Scientist: The target is a DUF2250 domain-containing protein from unclassified Acidobacteriota, possibly just one domain of it: MAGRTDADASLKHDLRRGEIIWVLKQDYPHLVTFRHLQLALRDRNIPVARRDLESYLSYLEEGGYIRCESHYDDQEAQNRILAAALTAKGLLLLDKKLTDPGVRF

The starting design is an antibody Fv: VH: QVQLVQSGAEVKKPGSSVKVSCKASGYTFTKHAISWVRQAPGQGLEWIGGIGVKRGVINYNAKFQGRVTITVDKSTTTAYMELSSLRSEDTAVYFCARGRGRSTASALAVWGQGTTVTVSS VL: DIQMTQSPSSLSASVGDRVTITCKASQSISNFLAWYQQKPGKAPKFLIYAASKRASGVPDRFSGSGSGTDFTLTISSLQPEDFATYFCQQYNELPVTFGQGTKLEIK

Predicted structure:
């Protein structure tokens, strides 16, 4: 039970990050809005809560696999991701020329 | 108020190293990348490298690879840049800057005041 | 590396003038372009991101446009405090790179 829950949760999040990259590839190199990304994932039978999608995109952004357009409050705390685009580095993950333990396909 | 405060001016001899600090305040330190940019006298801006603070993802400009080390201390919200094997052409003002986003490939929204490093014999 | 070329390298203008500065990327950078203003002895000041979006507190006389490889910064009615050096910066890919700068001087 315990090993299944931890391993399954980690794998689920890794696979969802991979699905996001695949969805963004379809519009490479153009921005896809957060709402359109939610809808695209839902159409693929991956309904992701807003908080989880923001976490996935933040992970991918820090790795340089996506570029985000965000609304940012200089007093901090209210950074909202509005749109994302796949980068050339993100394409290398799809081509398996680069690996990240938090991204699976 | 978002602020980046850098350590003071340095005078160094060729072959030595310099370590510049950049204390961040007024925002959540882990939500933004920190980059280092230098400007030689009368010259333009040159990106040295940067770090995605949450995961510690570091990227260096290849020009500086092997001579530069970028680190962060999350407990003091301070970034550091150390440049070794200094030459006279490393004389410049060194800036830290906070990215708009979490990636080091970002627009640089907030800048430190700069640290003048002079390399002379 | 993506080379950013600004023109002109310098220009002279009077208060009230409309000024246009251009920036050309050696390959497409989509809209991942920023503009900065720098006065002597000071750090750069963030003006524009995403080619056309003004940073907080930047007067609306500053505007940016362009996409792909060709970008412009326009100051619609030049003010005394606008005399400075202006830099573009691409952040489409690493290493991020800057234009060589455009010095705007008072005529």
């Amino acid at each position: 039970m315990a090993g299944r829950t931890d391993a399954d949760a980690s794998l689920k999040h890794d696979l969802r990050r991979g699905e996001i990259i695949w969805v963004l590839k379809q519009d490479y190199p153009h921005l896809v809005t957060f709402r359109h990304l939610q809808l695209a994932l839902r159409d693929r039978n991956i309904p992701v809560a807003r908080r989880d999608l923001e976490s996935y995109l933040s992970y991918l952004e820090e790795g340089g696999y996506i570029r985000c357009e965000s609304h940012y409050d200089d007093q901090e705390a209210q950074n909202r991701i509005l749109a994302a685009a796949l980068t050339a580095k993100g394409l290398l993950l799809l081509d398996k020329k680069l690996t990240d333990p938090g991204v699976r396909f | 108020q978002v602020q980046l405060v850098q350590s003071g001016a340095e005078v160094k001899k060729p072959g030595s190293s310099v370590k510049v600090s950049c204390k961040a305040s007024g925002y959540t330190f882990t939500k933004h990348a920190i980059s280092w940019v230098r400007q030689a006298p009368g010259q333009g801006l040159e990106w040295i490298g940067g770090i995605g603070v949450k995961r510690g993802v570091i990227n260096y400009n290849a020009k500086f690879q092997g001579r530069v080390t970028i680190t962060v201390d999350k407990s003091t919200t301070t970034a550091y840049m150390e440049l070794s094997s200094l030459r006279s052409e490393d004389t410049a003002v060194y800036f830290c800057a906070r990215g708009r986003g979490r990636s080091t490939a970002s627009a640089l929204a907030v800048w430190g005041q700069g640290t003048t490093v002079t390399v002379s014999s | 590396d993506i080379q950013m070329t600004q023109s002109p390298s310098s220009l002279s203008a009077s208060v009230g003038d409309r000024v246009t500065i251009t920036c050309k990327a050696s390959q497409s950078i989509s809209n991942f372009l920023a503009w900065y203003q720098q006065k002597p002895g000071k750090a750069p000041k963030f003006l524009i991101y995403a080619a056309s979006k003004r940073a907080s507190g930047v007067p609306d006389r500053f505007s940016g446009s362009g996409s792909g490889t060709d970008f412009t910064l326009t100051i619609s009615s030049l003010q005394p405090e606008d005399f400075a050096t202006y830099f573009c910066q691409q952040y489409n890919e690493l290493p991020v790179t800057f234009g060589q700068g455009t010095k705007l001087e008072i005529k």

How does it sit on the target?

Colleague: All structures and outcomes here are computed predictions, not measurements of binding. Numbering runs sequentially along each chain.

VH Lys54, Arg55, Val57, Arg102 and Ser103 gather around the target helix carrying Ser58, Tyr59, Glu61 and Glu62. VH Arg55 also forms a salt bridge with target Asp100, while VH His32 and Arg98 rest against Tyr72 in a target loop. VL Phe32 and Asn92 meet the target's strand residue Arg67, and VL Lys53 pairs with its Glu69.

Scientist: What does VH R102Y do in CDR-H3?

Colleague: Predicted affinity is higher, and the edit is kept. Tyrosine gives up arginine's hydrogen bond to target Ser58, but still lies against Ser58, Glu61 and Glu62 and keeps its backbone bond to Glu61. Elsewhere, the VH Val57 backbone gains a bond to target Glu62, and VH Arg100 loses one to target Ser70. A rigid ring may suit this helix face better than a flexible chain.

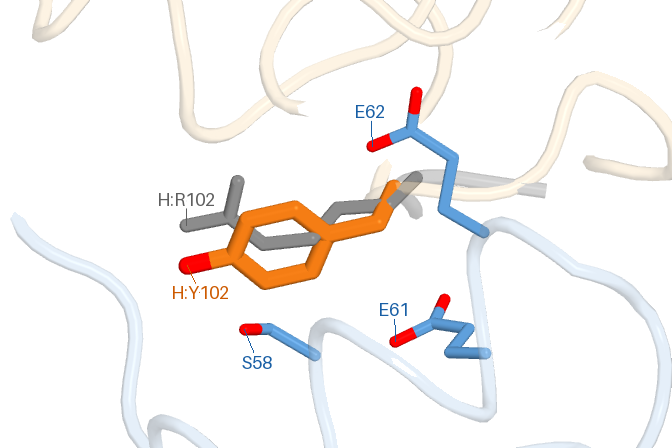
VH R102Y is shown with the old side chain gray, the new one orange, and target Ser58, Glu61 and Glu62 blue. The close-ups each come from a single predicted structure, whose polar contacts are dashed; some don't hold up in repeat predictions, and the text doesn't count them.

Scientist: What about VH V57K, in CDR-H2?

Colleague: It lowers predicted affinity, so valine stays. Lysine still touches target Glu62, but loses the backbone hydrogen bond to it and sits near target Lys89, where like charges probably repel. VH Arg55 also loses its hydrogen bonding to target Tyr59.

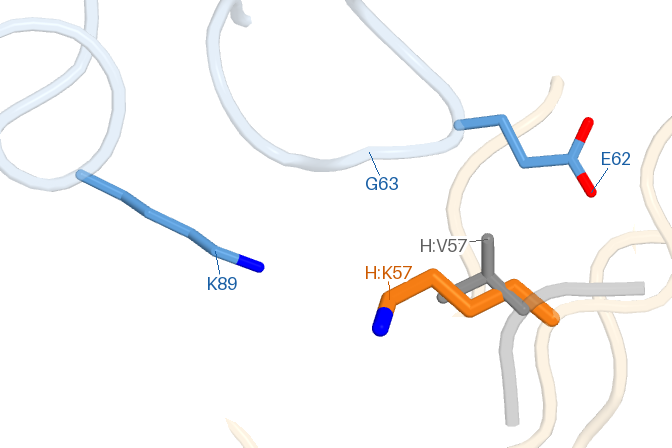
VH V57K is shown with target Glu62, Gly63 and Lys89.

Scientist: And VH G52Y with VL N31R/S56R?

Colleague: Predicted affinity is far lower, and the set is dropped. Beforehand, VH Gly52 in CDR-H2 grazes target Glu62, VL Asn31 has no stable contact, and VL Ser56 hydrogen-bonds to target Asp74. The variant cannot be placed reliably. A ring replacing glycine may crowd the helix, but this trial cannot separate the edits.

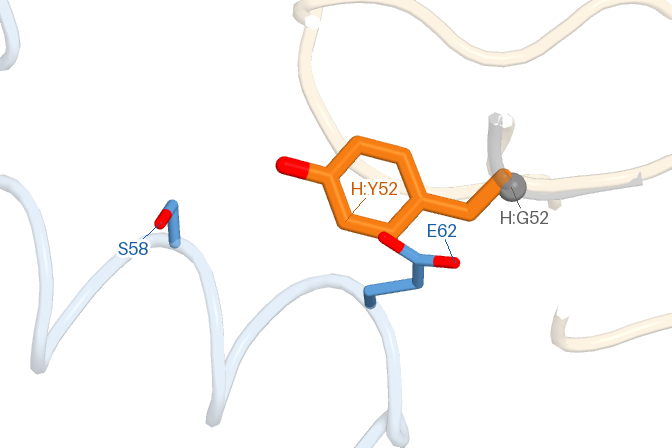
VH G52Y is overlaid on the earlier design's pose, beside target Ser58 and Glu62.

Scientist: How does VH R100S fare in CDR-H3?

Colleague: Predicted affinity is about the same, so arginine remains. Either side chain only brushes the target here. VH Ala109, VL Phe46 and VL Tyr49 gain contact with target Tyr72, while VH His32 loses its packing there and VH Tyr102 loses its backbone bond to target Glu61. These changes may cancel.

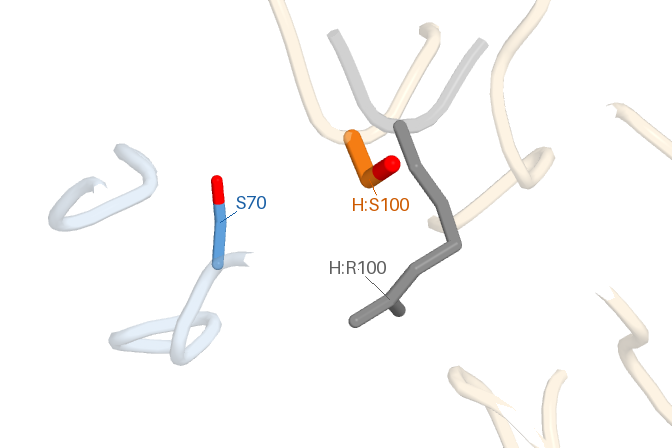
VH R100S is shown near target Ser70.

Scientist: What comes of VH T28Y/R55Y with VL F32Y?

Colleague: Predicted affinity is higher, making this the best design so far. In CDR-H1, where threonine had no steady contact, VH Tyr28 leans on target Gln78 and bonds backbone to backbone with target Ala77. VH Tyr55 trades arginine's bonds to target Tyr59 and Asp100 for packing and a hydrogen bond at Ser58, while still covering Tyr59 and Glu62. VL Tyr32 rests on target Arg67 as phenylalanine did, and VH His32 loses its packing on target Tyr72. The new VH contacts plausibly help, though no single edit can take the credit.

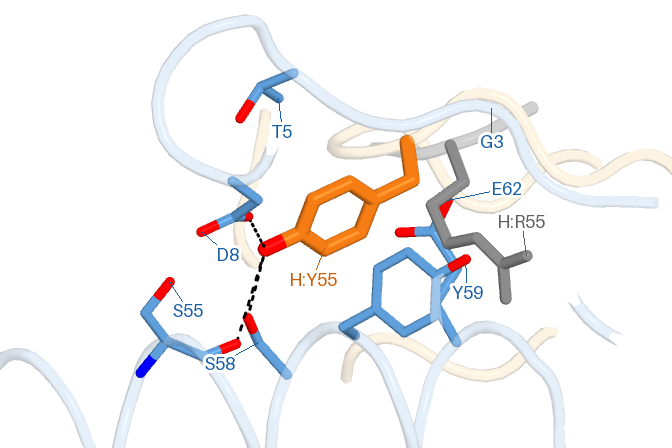
VH R55Y is shown with target residues including Ser55, Ser58, Tyr59 and Glu62.

Scientist: What does VH G52Q do on that design?

Colleague: It gives far lower predicted affinity and is discarded. Glycine only skims target Glu62, and with glutamine no dependable pose emerges. The loop may lack room for a side chain, or need a backbone shape that glycine adopts most easily.

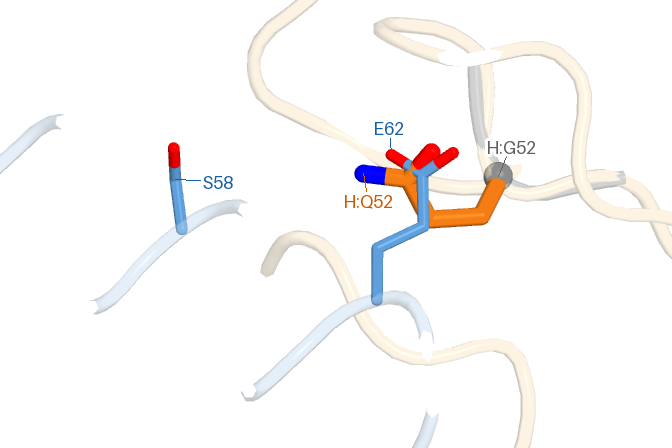
VH G52Q is laid onto the earlier design's pose, with target Ser58 and Glu62.

Scientist: And VH G52R with VL S56N/Y91M?

Colleague: Predicted affinity is much lower, so none is kept. VL Ser56 had engaged target Asp74, and the VL Tyr91 backbone had bonded to target Arg67, but the variant has no trustworthy pose to compare. Losing VH Gly52 could be enough, although the VL edits may contribute.

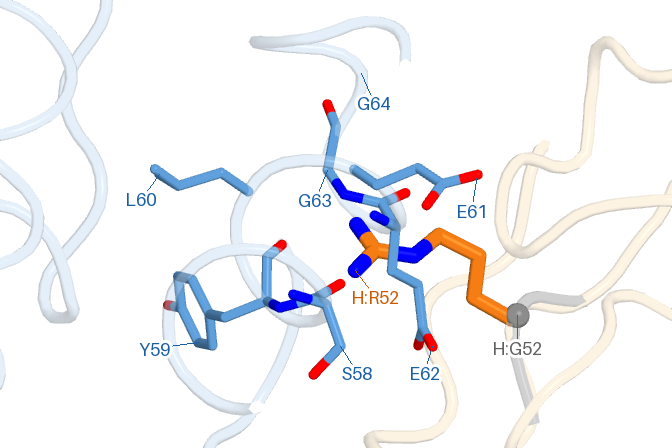
VH G52R is superimposed on the earlier design's pose, along target Ser58 through Gly64.

Scientist: What happens with VH H32W, in CDR-H1?

Colleague: Predicted affinity is essentially unchanged, and histidine stays. Histidine lightly touches the target loop, whereas tryptophan spreads across its Tyr72, Glu76, Ala77, Gln78 and Asn79. The contacts don't explain why that extra packing brings no gain.

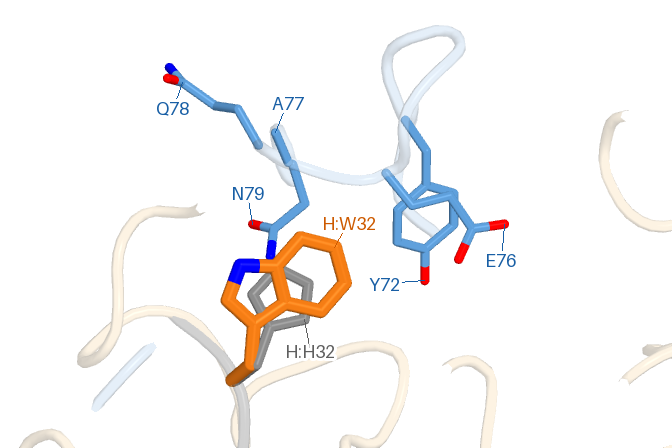
VH H32W is shown with target Tyr72 and Glu76 through Asn79.

Scientist: How about VH Y55R/R100L/Y102R?

Colleague: This trial has far lower predicted affinity and is set aside. The restored arginines recover their original contacts. VH Arg100 by now has a salt bridge to target Glu76 and a backbone bond to target Tyr72, and leucine loses these, keeping only the packing on Tyr72. The pose shifts, with VH Tyr28 losing its packing on target Gln78 and VH Lys54 its bond to target Ser58. Both the missing rings and the missing salt bridge could matter.

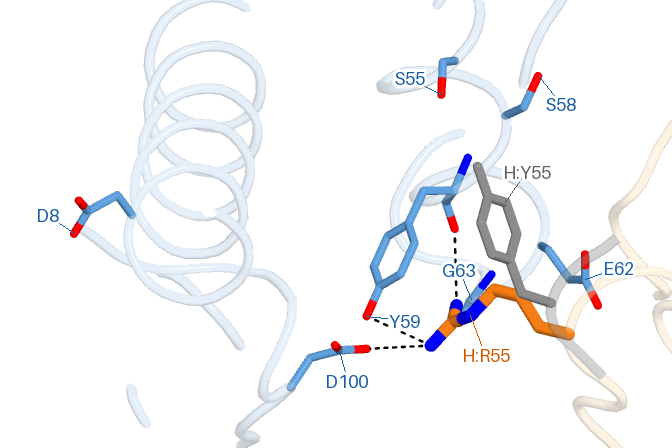
VH Y55R is shown with target residues including Ser58, Tyr59, Glu62 and Asp100.

Scientist: And VH Y55I alone?

Colleague: Predicted affinity is lower, so tyrosine is retained. Isoleucine keeps the contacts with target Tyr59 and Glu62, but neither packs against nor bonds to Ser58, probably because it is shorter and has no hydroxyl. VH Tyr102 also exchanges packing on target Glu62 for Ile81, and VH Lys31 gains a bond to target Gln78.

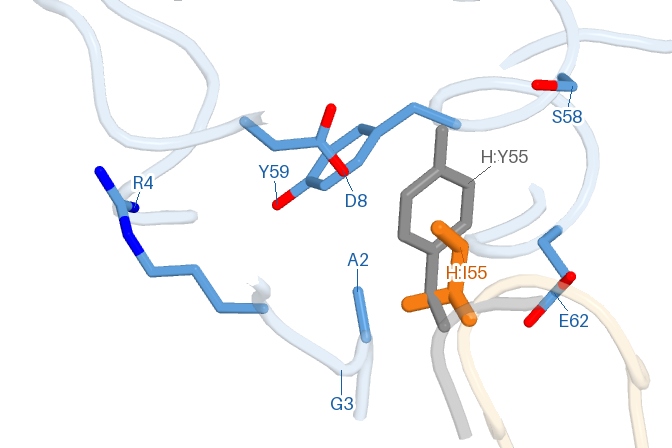
VH Y55I is shown with target residues including Ser58, Tyr59 and Glu62.

Scientist: What does VH Y102W give?

Colleague: Much lower predicted affinity, so it is not carried forward. Tyrosine fits against target Ser58, Glu61 and Glu62, while tryptophan leaves the complex without a convincing pose. The larger ring may not fit there.

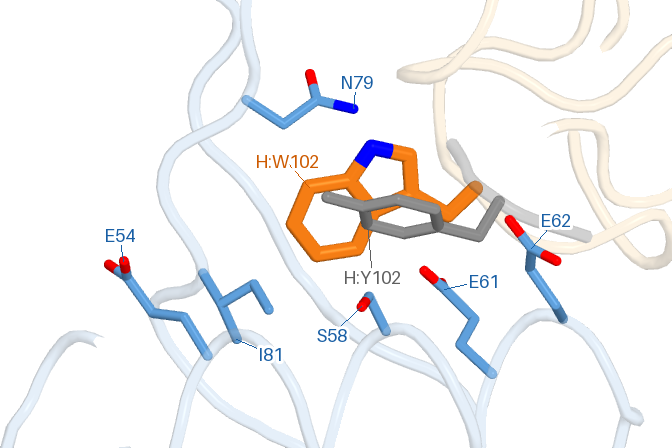
VH Y102W is shown with target residues including Ser58, Glu61, Glu62 and Ile81.

Scientist: What about VH V57K on the best design so far?

Colleague: Here predicted affinity is higher, and the edit is adopted. Lysine keeps valine's contacts with target Glu62, extends over target Tyr59 and Gly63, and forms a salt bridge with target Asp100. VH His32 takes over packing on target Ala77 and Gln78 from VH Tyr27 and Tyr28. When this edit lowered predicted affinity earlier, VH Arg55 was paired with target Asp100. Its replacement by tyrosine may have freed that partner, though other positions changed too.

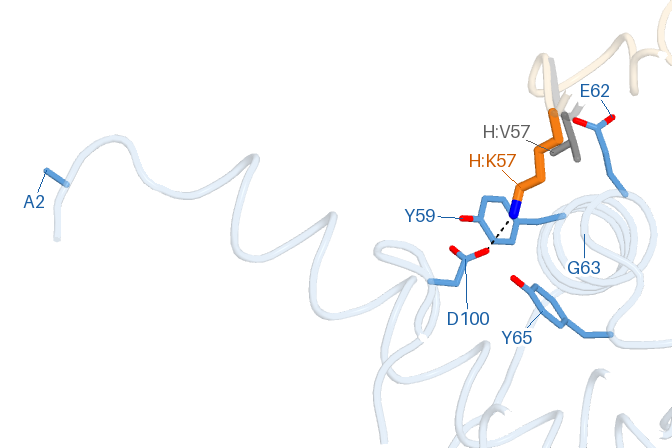
VH V57K is shown with target residues including Tyr59, Glu62, Gly63 and Asp100.

Scientist: How does VH G52S turn out?

Colleague: Predicted affinity is far lower, and glycine stays. Even this small side chain beside target Glu62 leaves no reliable pose, which strengthens the inference that the loop needs glycine's size or flexibility.

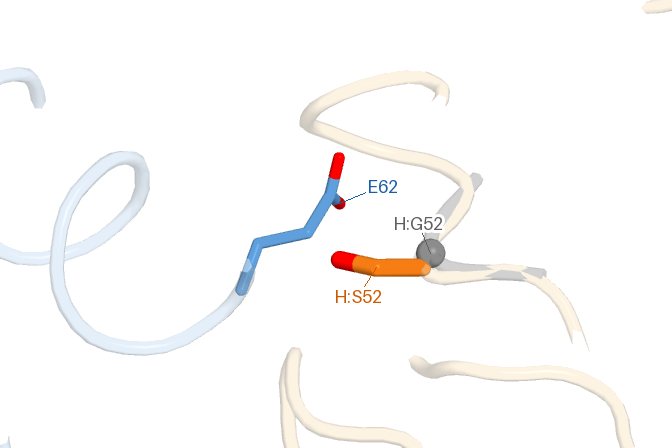
VH G52S is overlaid on the earlier design's pose, next to target Glu62.

Scientist: And its neighbour, with VH V53R?

Colleague: That makes predicted affinity far lower, so valine remains. Both residues hardly reach target Glu62, but the pose moves. VH Lys57 and Asn59 gain hydrogen bonds, while VH Val2, Lys31 and His32 lose contacts with target Gln75, Asn79 and Ala77, respectively. Valine may help indirectly by holding CDR-H2 in shape.

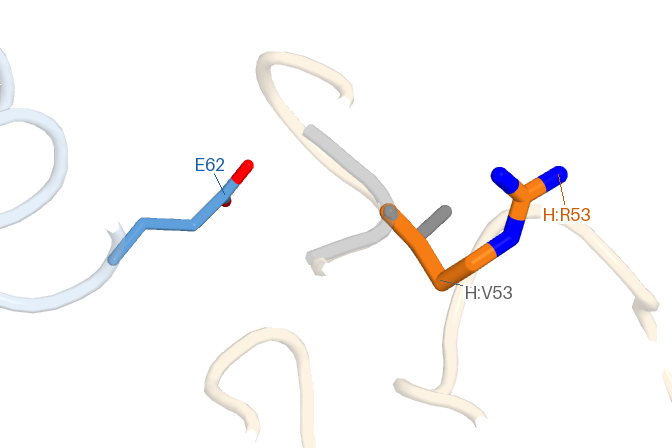
VH V53R is shown beside target Glu62.

Scientist: What is the effect of VH Y55L?

Colleague: Predicted affinity comes out lower, and the edit is dropped. Leucine preserves the contacts with target Tyr59 and Glu62, but loses those with target Ser58 and the hydrogen bond to the target Ser55 backbone. As with isoleucine, an aliphatic side chain seems unable to replace tyrosine's reach and hydroxyl.

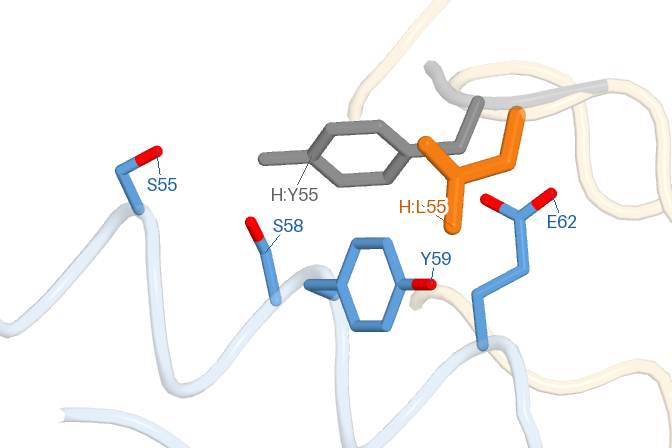
VH Y55L is shown with target Ser55, Ser58, Tyr59 and Glu62.

Scientist: And VH Y55R/Y102R with VL Y32A?

Colleague: Predicted affinity is far lower, leaving the best design so far unchanged. VH Arg55 loses tyrosine's bonds to target Ser55 and Ser58, this time without pairing with Asp100. VH Arg102 gains a hydrogen bond to target Ser58 and a salt bridge to Glu61, and VL Ala32 still touches target Arg67. The pose shifts, costing contacts with target Gln75, Gln78 and Asn79. The edits' shares are unresolved, but a new salt bridge evidently need not improve the whole interface.

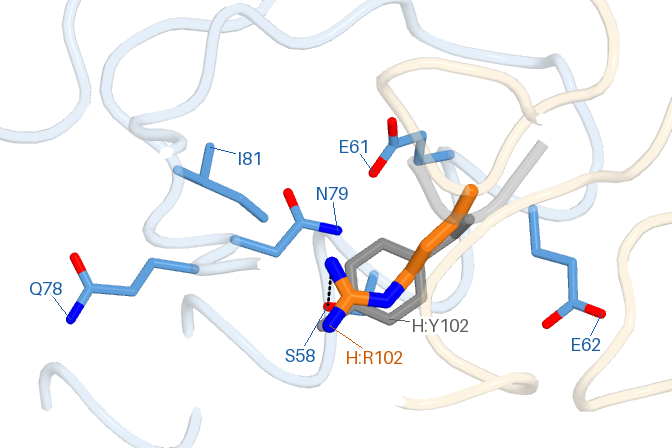
VH Y102R is shown with target residues including Ser58, Glu61 and Glu62.

Scientist: Which design is best overall?

Colleague: The one carrying VH T28Y/R55Y/V57K/R102Y and VL F32Y. Its predicted affinity is far higher than the starting design's, and its interface is modelled with confidence.

Its sequence is: VH: QVQLVQSGAEVKKPGSSVKVSCKASGYYFTKHAISWVRQAPGQGLEWIGGIGVKYGKINYNAKFQGRVTITVDKSTTTAYMELSSLRSEDTAVYFCARGRGYSTASALAVWGQGTTVTVSS VL: DIQMTQSPSSLSASVGDRVTITCKASQSISNYLAWYQQKPGKAPKFLIYAASKRASGVPDRFSGSGSGTDFTLTISSLQPEDFATYFCQQYNELPVTFGQGTKLEIK

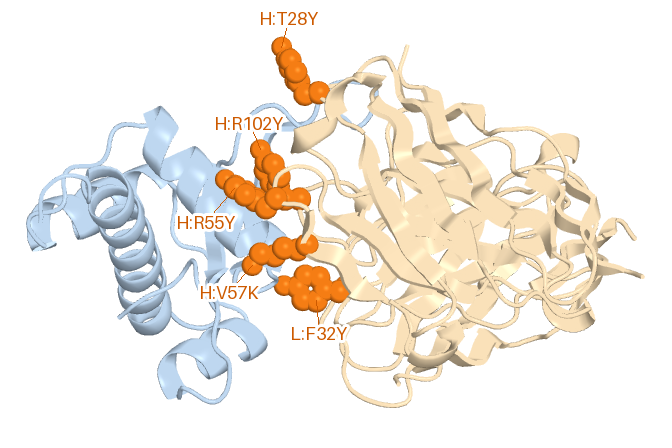
The whole final complex is shown with the target pale blue, the binder pale orange, and side chains that differ from the start as orange spheres.

Scientist: So what does this target want from a binder?

Colleague: The predictions favor tyrosines at VH 55 and 102, covering the target helix from Ser58 to Glu62, with the CDR-H2 backbone hydrogen-bonding to Glu62. They favor lysine at VH 57 when it can reach target Asp100. Around this core, VH Lys31, His32 and Arg100 and VL Ser56 hold the target loop from Tyr72 to Asn79, while VL Tyr32, Tyr91 and Asn92 meet target Arg67. VH Tyr28 and VL Tyr32 arrived in a group, so their separate value is unknown.

The predictions also favor keeping VH Gly52 and Val53, little as they touch the target. They argue against isoleucine or leucine at VH 55, tryptophan at VH 102, and choosing arginine over tyrosine simply because the helix is acidic.